Mutations in a minibinder against EspC

The target is the excreted virulence factor EspC (Type VII ESX diderm) from Kribbella, possibly a single domain of it.

Target sequence: MTEASQPTGDLDVEAVIQELTEIGKAGKYLDGGPGEARARELGGQLDTHGGVQGMRAALAQVASRLPDPGAARELEYAWDGIGSWLG

Starting binder sequence: SGESKEERIKDLEILKEAAKELEGEDAQIVANLVEKWIEMLKKGEDSKEKMAEFWDALTPEQRKALFKAFKVLKKQGKLAVAKKILAQ

Predicted starting complex, target first:
């Protein structure tokens, strides 16, 4: 699939934000399984595309779309260890 | 769920106790955060807006120490406590 080989410079950041939002609405950021794994994979794509600033900007957009701040904080915790996310 | 101020304080005390397993400055960082958080709860400064300000003010070093303490909780089978703290 051509989309799977897309360079990170062409990342569809809005699609990433939307998918993260759907995982969060489903309550799956810290499921110890596919939701957590996918959230971390998407965090890695954001890191490759725009570094920690790109991840922070995306988190802010996801947080604005989630029903409560606890879900966004779970995402913040799930991204621990990706790039320079927390230093 | 256990959302009373007393239950929230108990969960924060559990986090502070778990943080004692951490190395370096991390245990003290978490203890200081927990004490500030408990003070906020006792003063009624726990609105959605006040809690967002508290979370937003955490430095990367403070977030990292806090998340290490959550990993200790997870190893103890207490991930639910960490999730309740994250939800505040």
């Amino acid at each position: 699939m051509t989309e799977a080989s897309q360079p990170t410079g062409d990342l569809d950041v809005e699609a990433v934000i939307q998918e993260l939002t759907e995982i969060g609405k489903a309550g799956k950021y810290l499921d110890g399984g596919p939701g957590e794994a996918r959230a971390r994979e998407l965090g890695g794509q954001l890191d490759t595309h725009g570094g920690v600033q790109g991840m922070r900007a995306a988190l802010a957009q996801v947080a604005s779309r989630l029903p409560d701040p606890g879900a966004a904080r779970e995402l913040e915790y799930a991204w621990d260890g990706i790039g320079s996310w927390l230093g | 769920s256990g959302e009373s101020k007393e239950e929230r304080i108990k969960d924060l005390e559990i986090l502070k106790e778990a943080a004692k397993e951490l190395e370096g400055e991390d245990a003290q960082i978490v203890a200081n955060l927990v004490e500030k958080w408990i003070e906020m709860l006792k003063k009624g400064e726990d609105s959605k807006e006040k809690m967002a300000e508290f979370w937003d003010a955490l430095t990367p070093e403070q977030r990292k120490a806090l998340f290490k303490a959550f990993k200790v909780l997870k190893k103890q089978g207490k991930l639910a406590v960490a999730k309740k703290i994250l939800a505040q």

All structures and effects on binding described here are computed predictions, and none has been measured in a laboratory.

1. The first candidate changes the binder's proline 60 to tryptophan in helix 4, where the proline only grazes target Leu86. Predicted affinity decreases, and the starting design remains the current lead. The tryptophan lies against target Arg56 and Leu86, but binder Arg63 loses its contact with that leucine and contacts around target Tyr77 shift, suggesting that the bulky ring disturbs the fit.

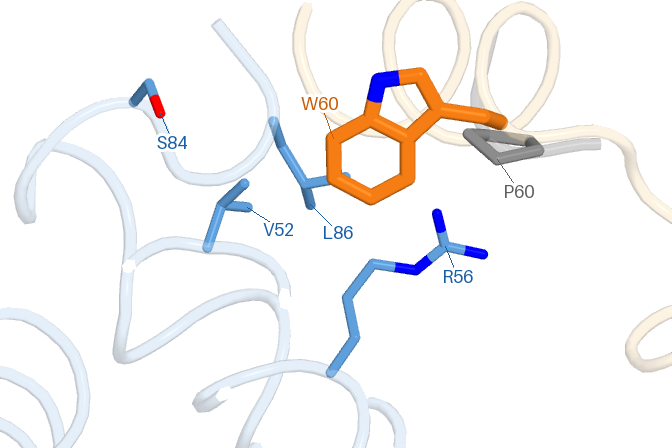
Proline 60 to tryptophan near target Arg56 and Leu86, with the old binder laid onto the new pose, the old side chain gray, the new one orange and target residues blue. Each close-up shows one of several predicted models, with close polar atoms joined by dashes; some don't hold up in repeat predictions, and the text doesn't count them.

2. Binder Lys64, in helix 4, hydrogen-bonds to the backbone of target Gly87. Changing lysine 64 to arginine leaves predicted binding about the same, and the mutation is not kept. Arginine rests against target Leu86 instead, apparently an even trade.

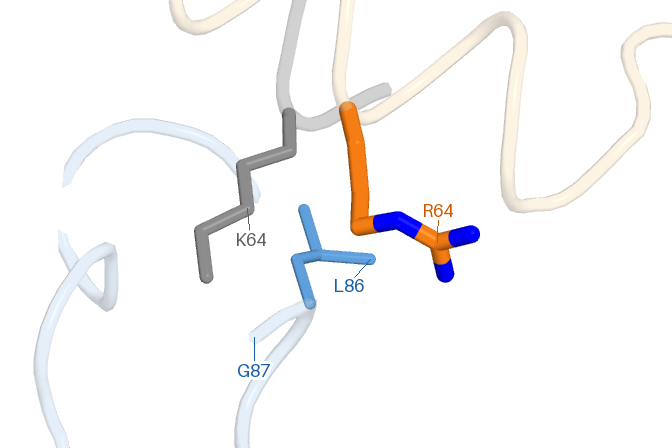
Lysine 64 to arginine, with target Leu86 and Gly87.

3. This candidate combines leucine 79 to lysine with alanine 82 to isoleucine in helix 5. The leucine scarcely reaches target Leu30, and the alanine has no steady partner. Predicted affinity increases, making this the current lead. Lys79 hydrogen-bonds to the backbone of target Leu30, while Ile82 meets target Tyr77. Either the polar bond or the added hydrophobic cover on the ring could be responsible.

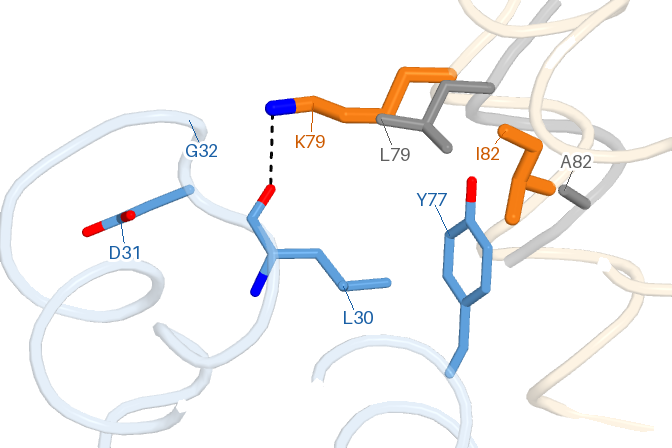
Leucine 79 to lysine and alanine 82 to isoleucine, near target Leu30 and Tyr77.

4. In helix 4, lysine 74 to glutamate reverses the charge of a side chain in marginal contact with target Glu36 and Tyr77. The candidate comes out ahead in the prediction and becomes the current lead. The glutamate lies against Tyr77 and hydrogen-bonds to it, while binder Lys79 exchanges its backbone bond for a salt bridge with target Glu36. The gain plausibly comes from engaging polar groups that the old lysine left largely unused.

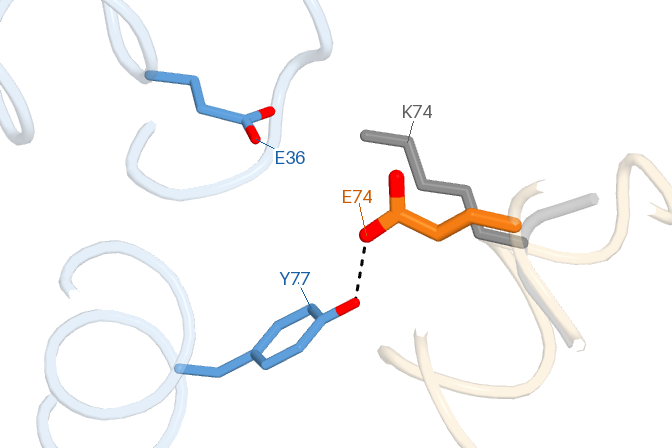
Lysine 74 to glutamate, with target Glu36 and Tyr77.

5. Alanine 52 to threonine alters a helix 3 position that brushes target Arg73. Predicted affinity is essentially unchanged, so the current lead stands. Threonine only skims target Pro69 and Arg73, probably too lightly to matter, although a salt bridge appears between binder Lys48 and target Asp68.

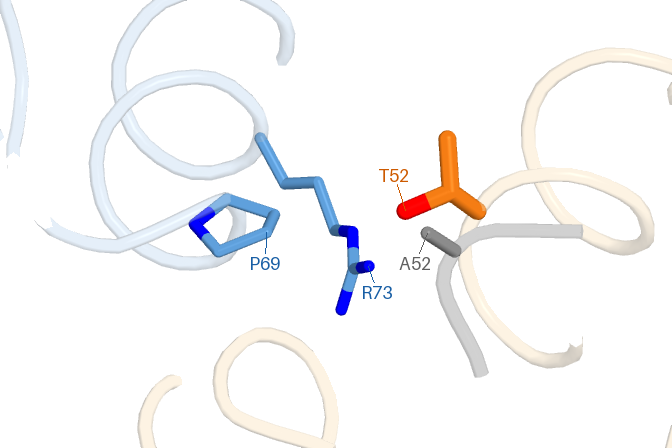
Alanine 52 to threonine, with target Pro69 and Arg73.

6. Phenylalanine 67 to lysine in helix 4 is paired with leucine 86 to serine in helix 5. The phenylalanine contacts target Glu76, Tyr77, Asp80 and Leu86; the binder's leucine rests on target Arg73 and Glu74, its backbone hydrogen-bonding to Arg73. Predicted binding is far weaker, and both mutations are dropped. Lys67 forms a salt bridge with Asp80 but no longer reaches target Glu76 or Leu86, and serine retains only the backbone bond. Lost nonpolar contact is the likely cause, at either site or both.

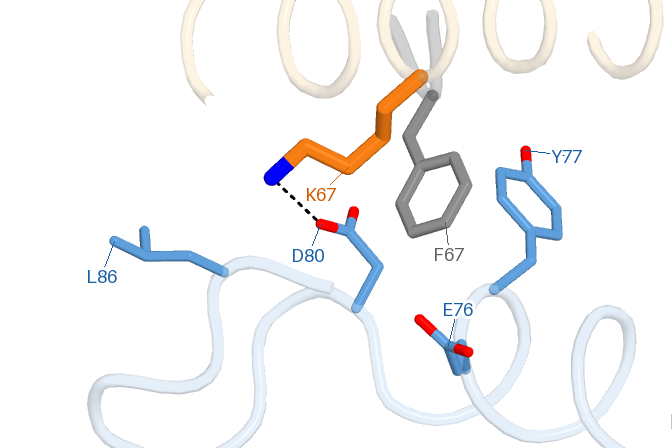
Phenylalanine 67 to lysine, with target Glu76, Tyr77, Asp80 and Leu86.

7. Isoleucine 82 to threonine and leucine 86 to tyrosine replace helix 5 residues that touch target Tyr77 and target Arg73 and Glu74, respectively. This candidate is expected to be a much weaker binder than the current lead. Threonine hardly reaches Tyr77, whereas the new tyrosine spreads across target Leu30, Arg73, Glu74 and Tyr77. The loss of isoleucine's hydrophobic contact, crowding by the larger ring, or both may be to blame.

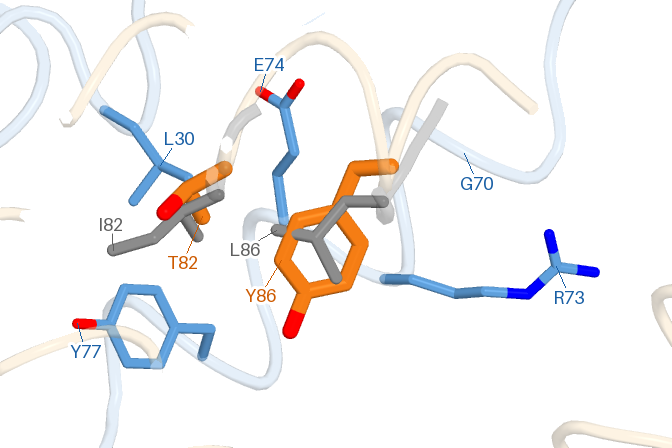
Leucine 86 to tyrosine and isoleucine 82 to threonine, near target Leu30, Arg73, Glu74 and Tyr77.

8. Binder Phe70, in helix 4, and Ile82 both lean on target Tyr77. With phenylalanine 70 to isoleucine and isoleucine 82 to tryptophan, predicted affinity decreases sharply, and neither is kept. Both replacements still touch Tyr77, and the tryptophan also reaches target Leu30, but binder Lys79 loses Leu30 and binder Phe67 loses target Asp80. The reshaped cluster may fit less well, though the two effects cannot be separated.

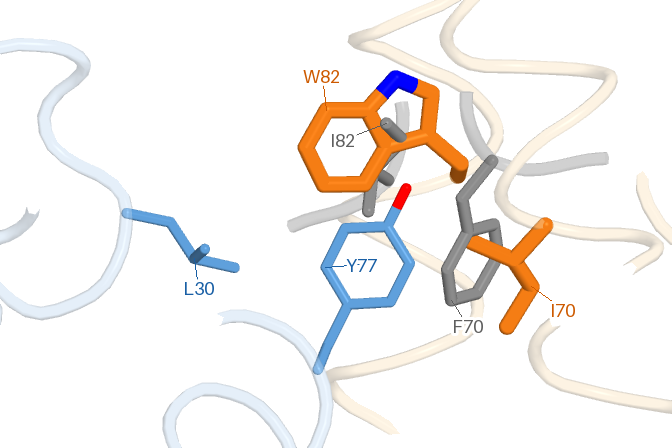
Isoleucine 82 to tryptophan and phenylalanine 70 to isoleucine, with target Leu30 and Tyr77.

9. Arginine 63 to glutamate changes a helix 4 residue that forms a salt bridge with target Glu76 and touches target Leu86. The candidate is about level with the current lead in the prediction and is not adopted. Glutamate keeps the leucine contact but puts a negative charge beside Glu76. The contacts do not explain this tolerance, which suggests that the original bridge contributes little.

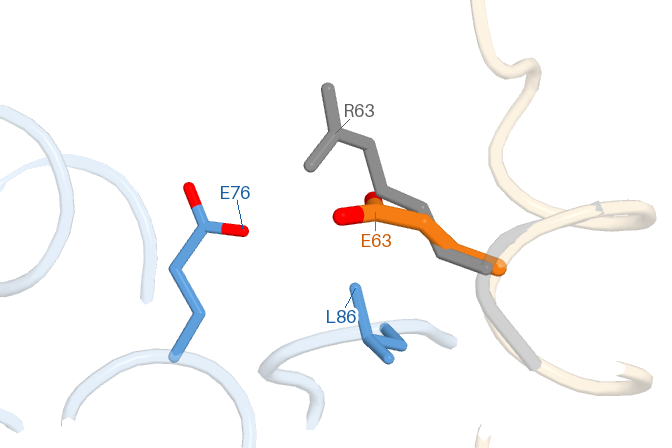
Arginine 63 to glutamate, with target Glu76 and Leu86.

10. Phenylalanine 70 to aspartate and lysine 71 to threonine alter helix 4 neighbours that both rest against target Tyr77. The candidate comes out far behind in the prediction and is discarded. It cannot be placed reliably on the target, so its contacts are unknown. One possibility is that short polar side chains strip away the tyrosine's nonpolar cover.

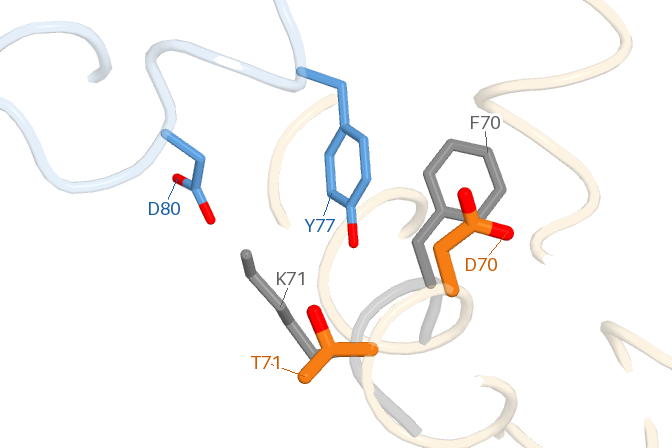
Lysine 71 to threonine and phenylalanine 70 to aspartate, laid onto the earlier design's pose near target Tyr77 and Asp80.

11. This candidate carries tryptophan 55 to glutamate in helix 3 and lysine 64 to tyrosine. The tryptophan lies against target Arg73, while the lysine now touches target Leu86 and Gly87 and hydrogen-bonds to that leucine's backbone. Predicted binding is much weaker, leaving the current lead in place. Glu55 forms a salt bridge with Arg73, and Tyr64 makes only glancing contact with target Leu86. A charge pair may be a poor substitute for an aromatic face against arginine, but the lost lysine contacts could matter as much.

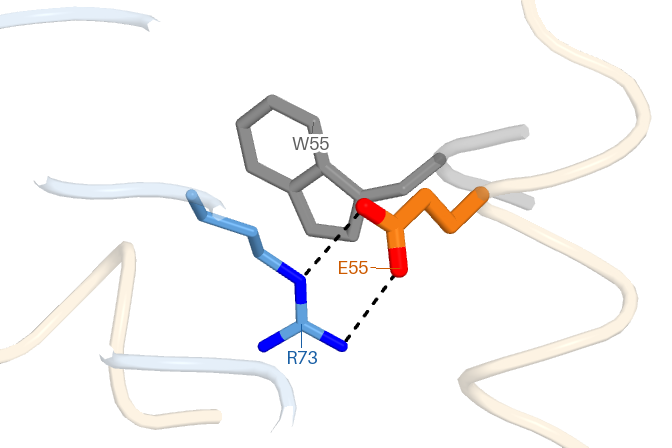
Tryptophan 55 to glutamate, with target Arg73.

12. Phenylalanine 70 to glutamine, made alone, replaces the ring beside target Tyr77 with an amide. Predicted affinity decreases, and phenylalanine stays. Glutamine still touches Tyr77, but binder Phe67 loses target Asp80 and binder Glu74 sits near the like charge of target Glu36. Position 70 appears to need hydrophobic character as well as contact.

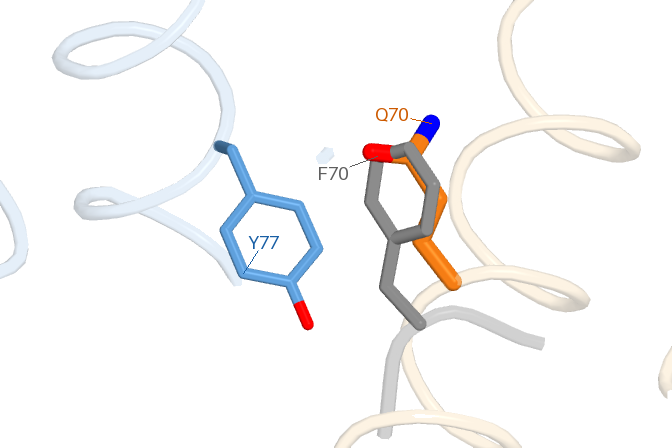
Phenylalanine 70 to glutamine, with target Tyr77.

13. The binder's leucine 86 to glutamine puts a polar group where leucine meets target Arg73 and Glu74. The result is expected to be a weaker binder and is not carried forward. Glutamine preserves those contacts and adds a hydrogen bond to the Arg73 backbone, which may not repay the cost of taking an amide out of water.

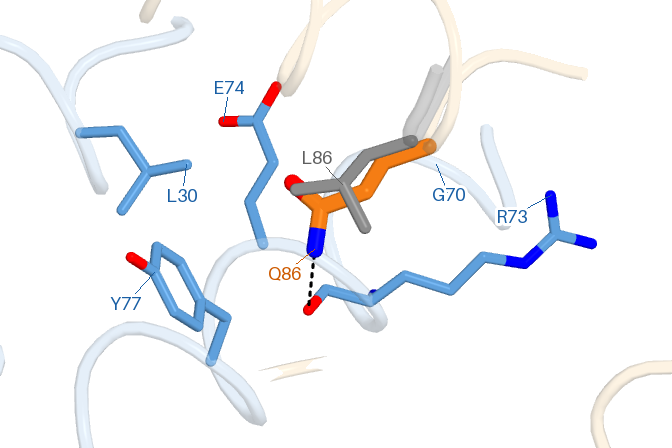
Leucine 86 to glutamine, near target Leu30, Arg73, Glu74 and Tyr77.

14. The binder's glutamate 74 to methionine accompanies leucine 86 to phenylalanine. The glutamate hydrogen-bonds to target Tyr77, and the leucine contacts target Arg73 and Glu74. The pair comes out behind the current lead in the prediction. Methionine touches target Leu30 instead of Tyr77, while phenylalanine extends to both and binder Ile82 loses its Tyr77 contact. The missing hydrogen bond and intrusion by the ring are both plausible causes.

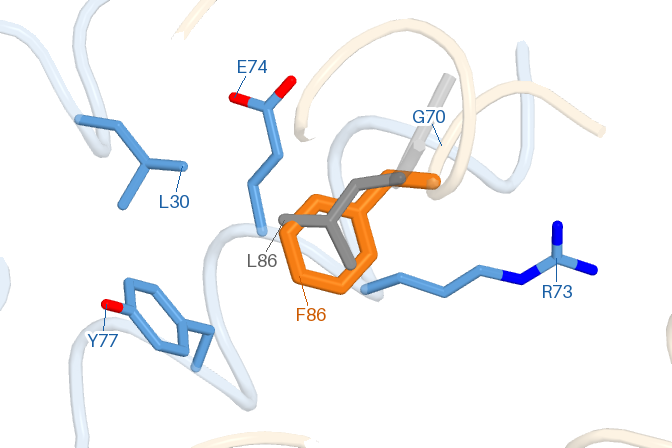
Leucine 86 to phenylalanine, near target Leu30, Arg73, Glu74 and Tyr77.

15. Proline 60 to aspartate is combined with arginine 63 to lysine. The proline lightly touches target Leu86, and the arginine contacts that leucine and pairs with target Glu76. Predicted binding is stronger, and the candidate becomes the current lead. Asp60 forms a salt bridge with target Arg56, Lys63 keeps the Glu76 bridge, and both rest on target Leu86. Binder Lys48 and Lys64 also gain bridges to target Asp68 and Asp80, respectively. Better charge matching is a likely reason, though neither mutation is tested alone.

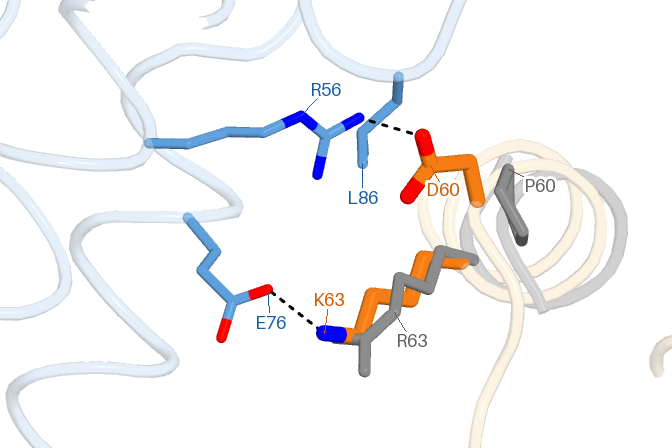
Arginine 63 to lysine and proline 60 to aspartate, with target Arg56, Glu76 and Leu86.

16. Glutamate 74 to arginine reverses the charge of the binder residue hydrogen-bonded to target Tyr77. Predicted affinity hardly moves, and glutamate is retained. Arginine bonds to the backbone of target Leu30 and forms a salt bridge with target Glu36, which binder Lys79 gives up. One polar network seems to substitute for another.

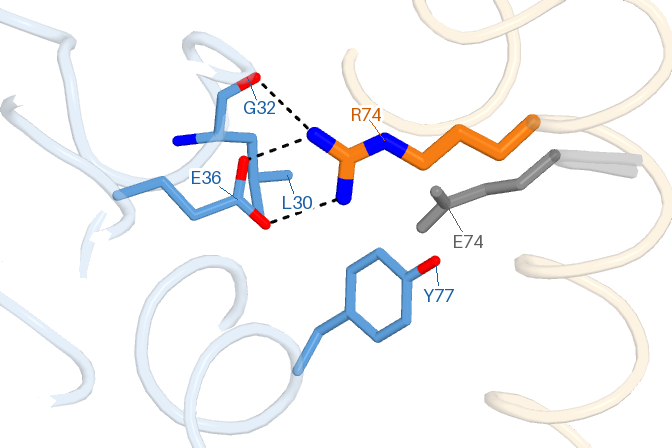
Glutamate 74 to arginine, near target Leu30, Glu36 and Tyr77.

17. Glutamine 88 to tryptophan changes the binder's terminal loop residue, which just skirts target Arg73. Predicted binding is much the same, and the mutation is set aside. Tryptophan is equally peripheral, so its large surface probably goes unused.

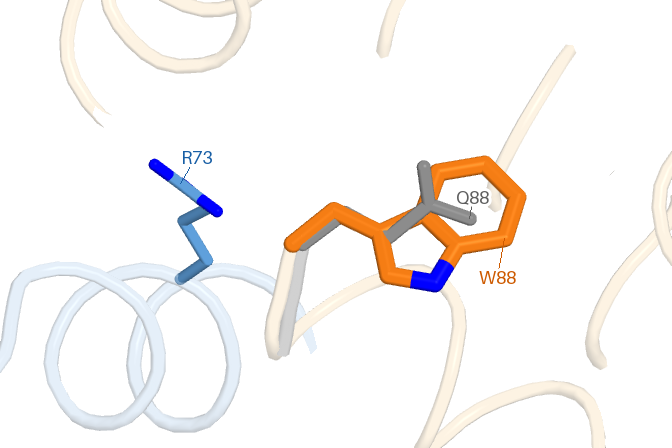
Glutamine 88 to tryptophan, with target Arg73.

18. Phenylalanine 70 to methionine exchanges the ring against target Tyr77 for a flexible nonpolar chain. The candidate roughly ties with the current lead in the prediction, and phenylalanine remains. Methionine maintains the Tyr77 contact. Set beside the glutamine result, this suggests that hydrophobicity matters more here than aromaticity.

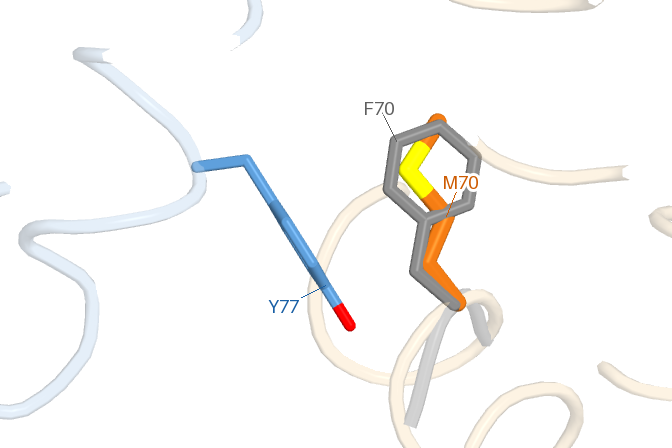
Phenylalanine 70 to methionine, with target Tyr77.

The best design overall is candidate 15, which has a confidently modelled interface and is expected to be a far stronger binder than the starting design. Its new residues are Asp60, Lys63, Glu74, Lys79 and Ile82.

Final binder sequence: SGESKEERIKDLEILKEAAKELEGEDAQIVANLVEKWIEMLKKGEDSKEKMAEFWDALTDEQKKALFKAFKVLEKQGKKAVIKKILAQ

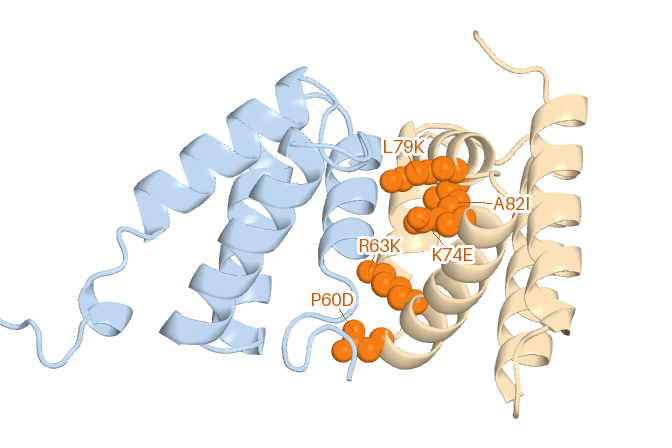
The whole final complex, with the target pale blue, the binder pale orange and side chains that differ from the start as orange spheres.

The predictions favor a binder that surrounds target Tyr77 with nonpolar surface, supplied by Phe67, Ile82 and phenylalanine or methionine at position 70, with Lys71 alongside. Against target Arg73 they favor keeping binder Trp55 and Leu86. Single mutations support the hydrophobic preference at binder positions 70 and 86, whereas the evidence for 55, 67, 71 and 82 comes only from paired changes.

Around this core, the predictions favor charged side chains with partners in reach: binder Asp60 for target Arg56, binder Lys79 for target Glu36, and at binder position 74 either glutamate for target Tyr77 or arginine for target Glu36. Binder positions 52, 63, 64 and 88 tolerate the single substitutions tried. The changes to avoid are polar replacements in the core and tryptophan at 60, and, less certainly, aromatic rings at 82 or 86. In these models, an added salt bridge or hydrogen bond does not make up for losing a hydrophobic core residue.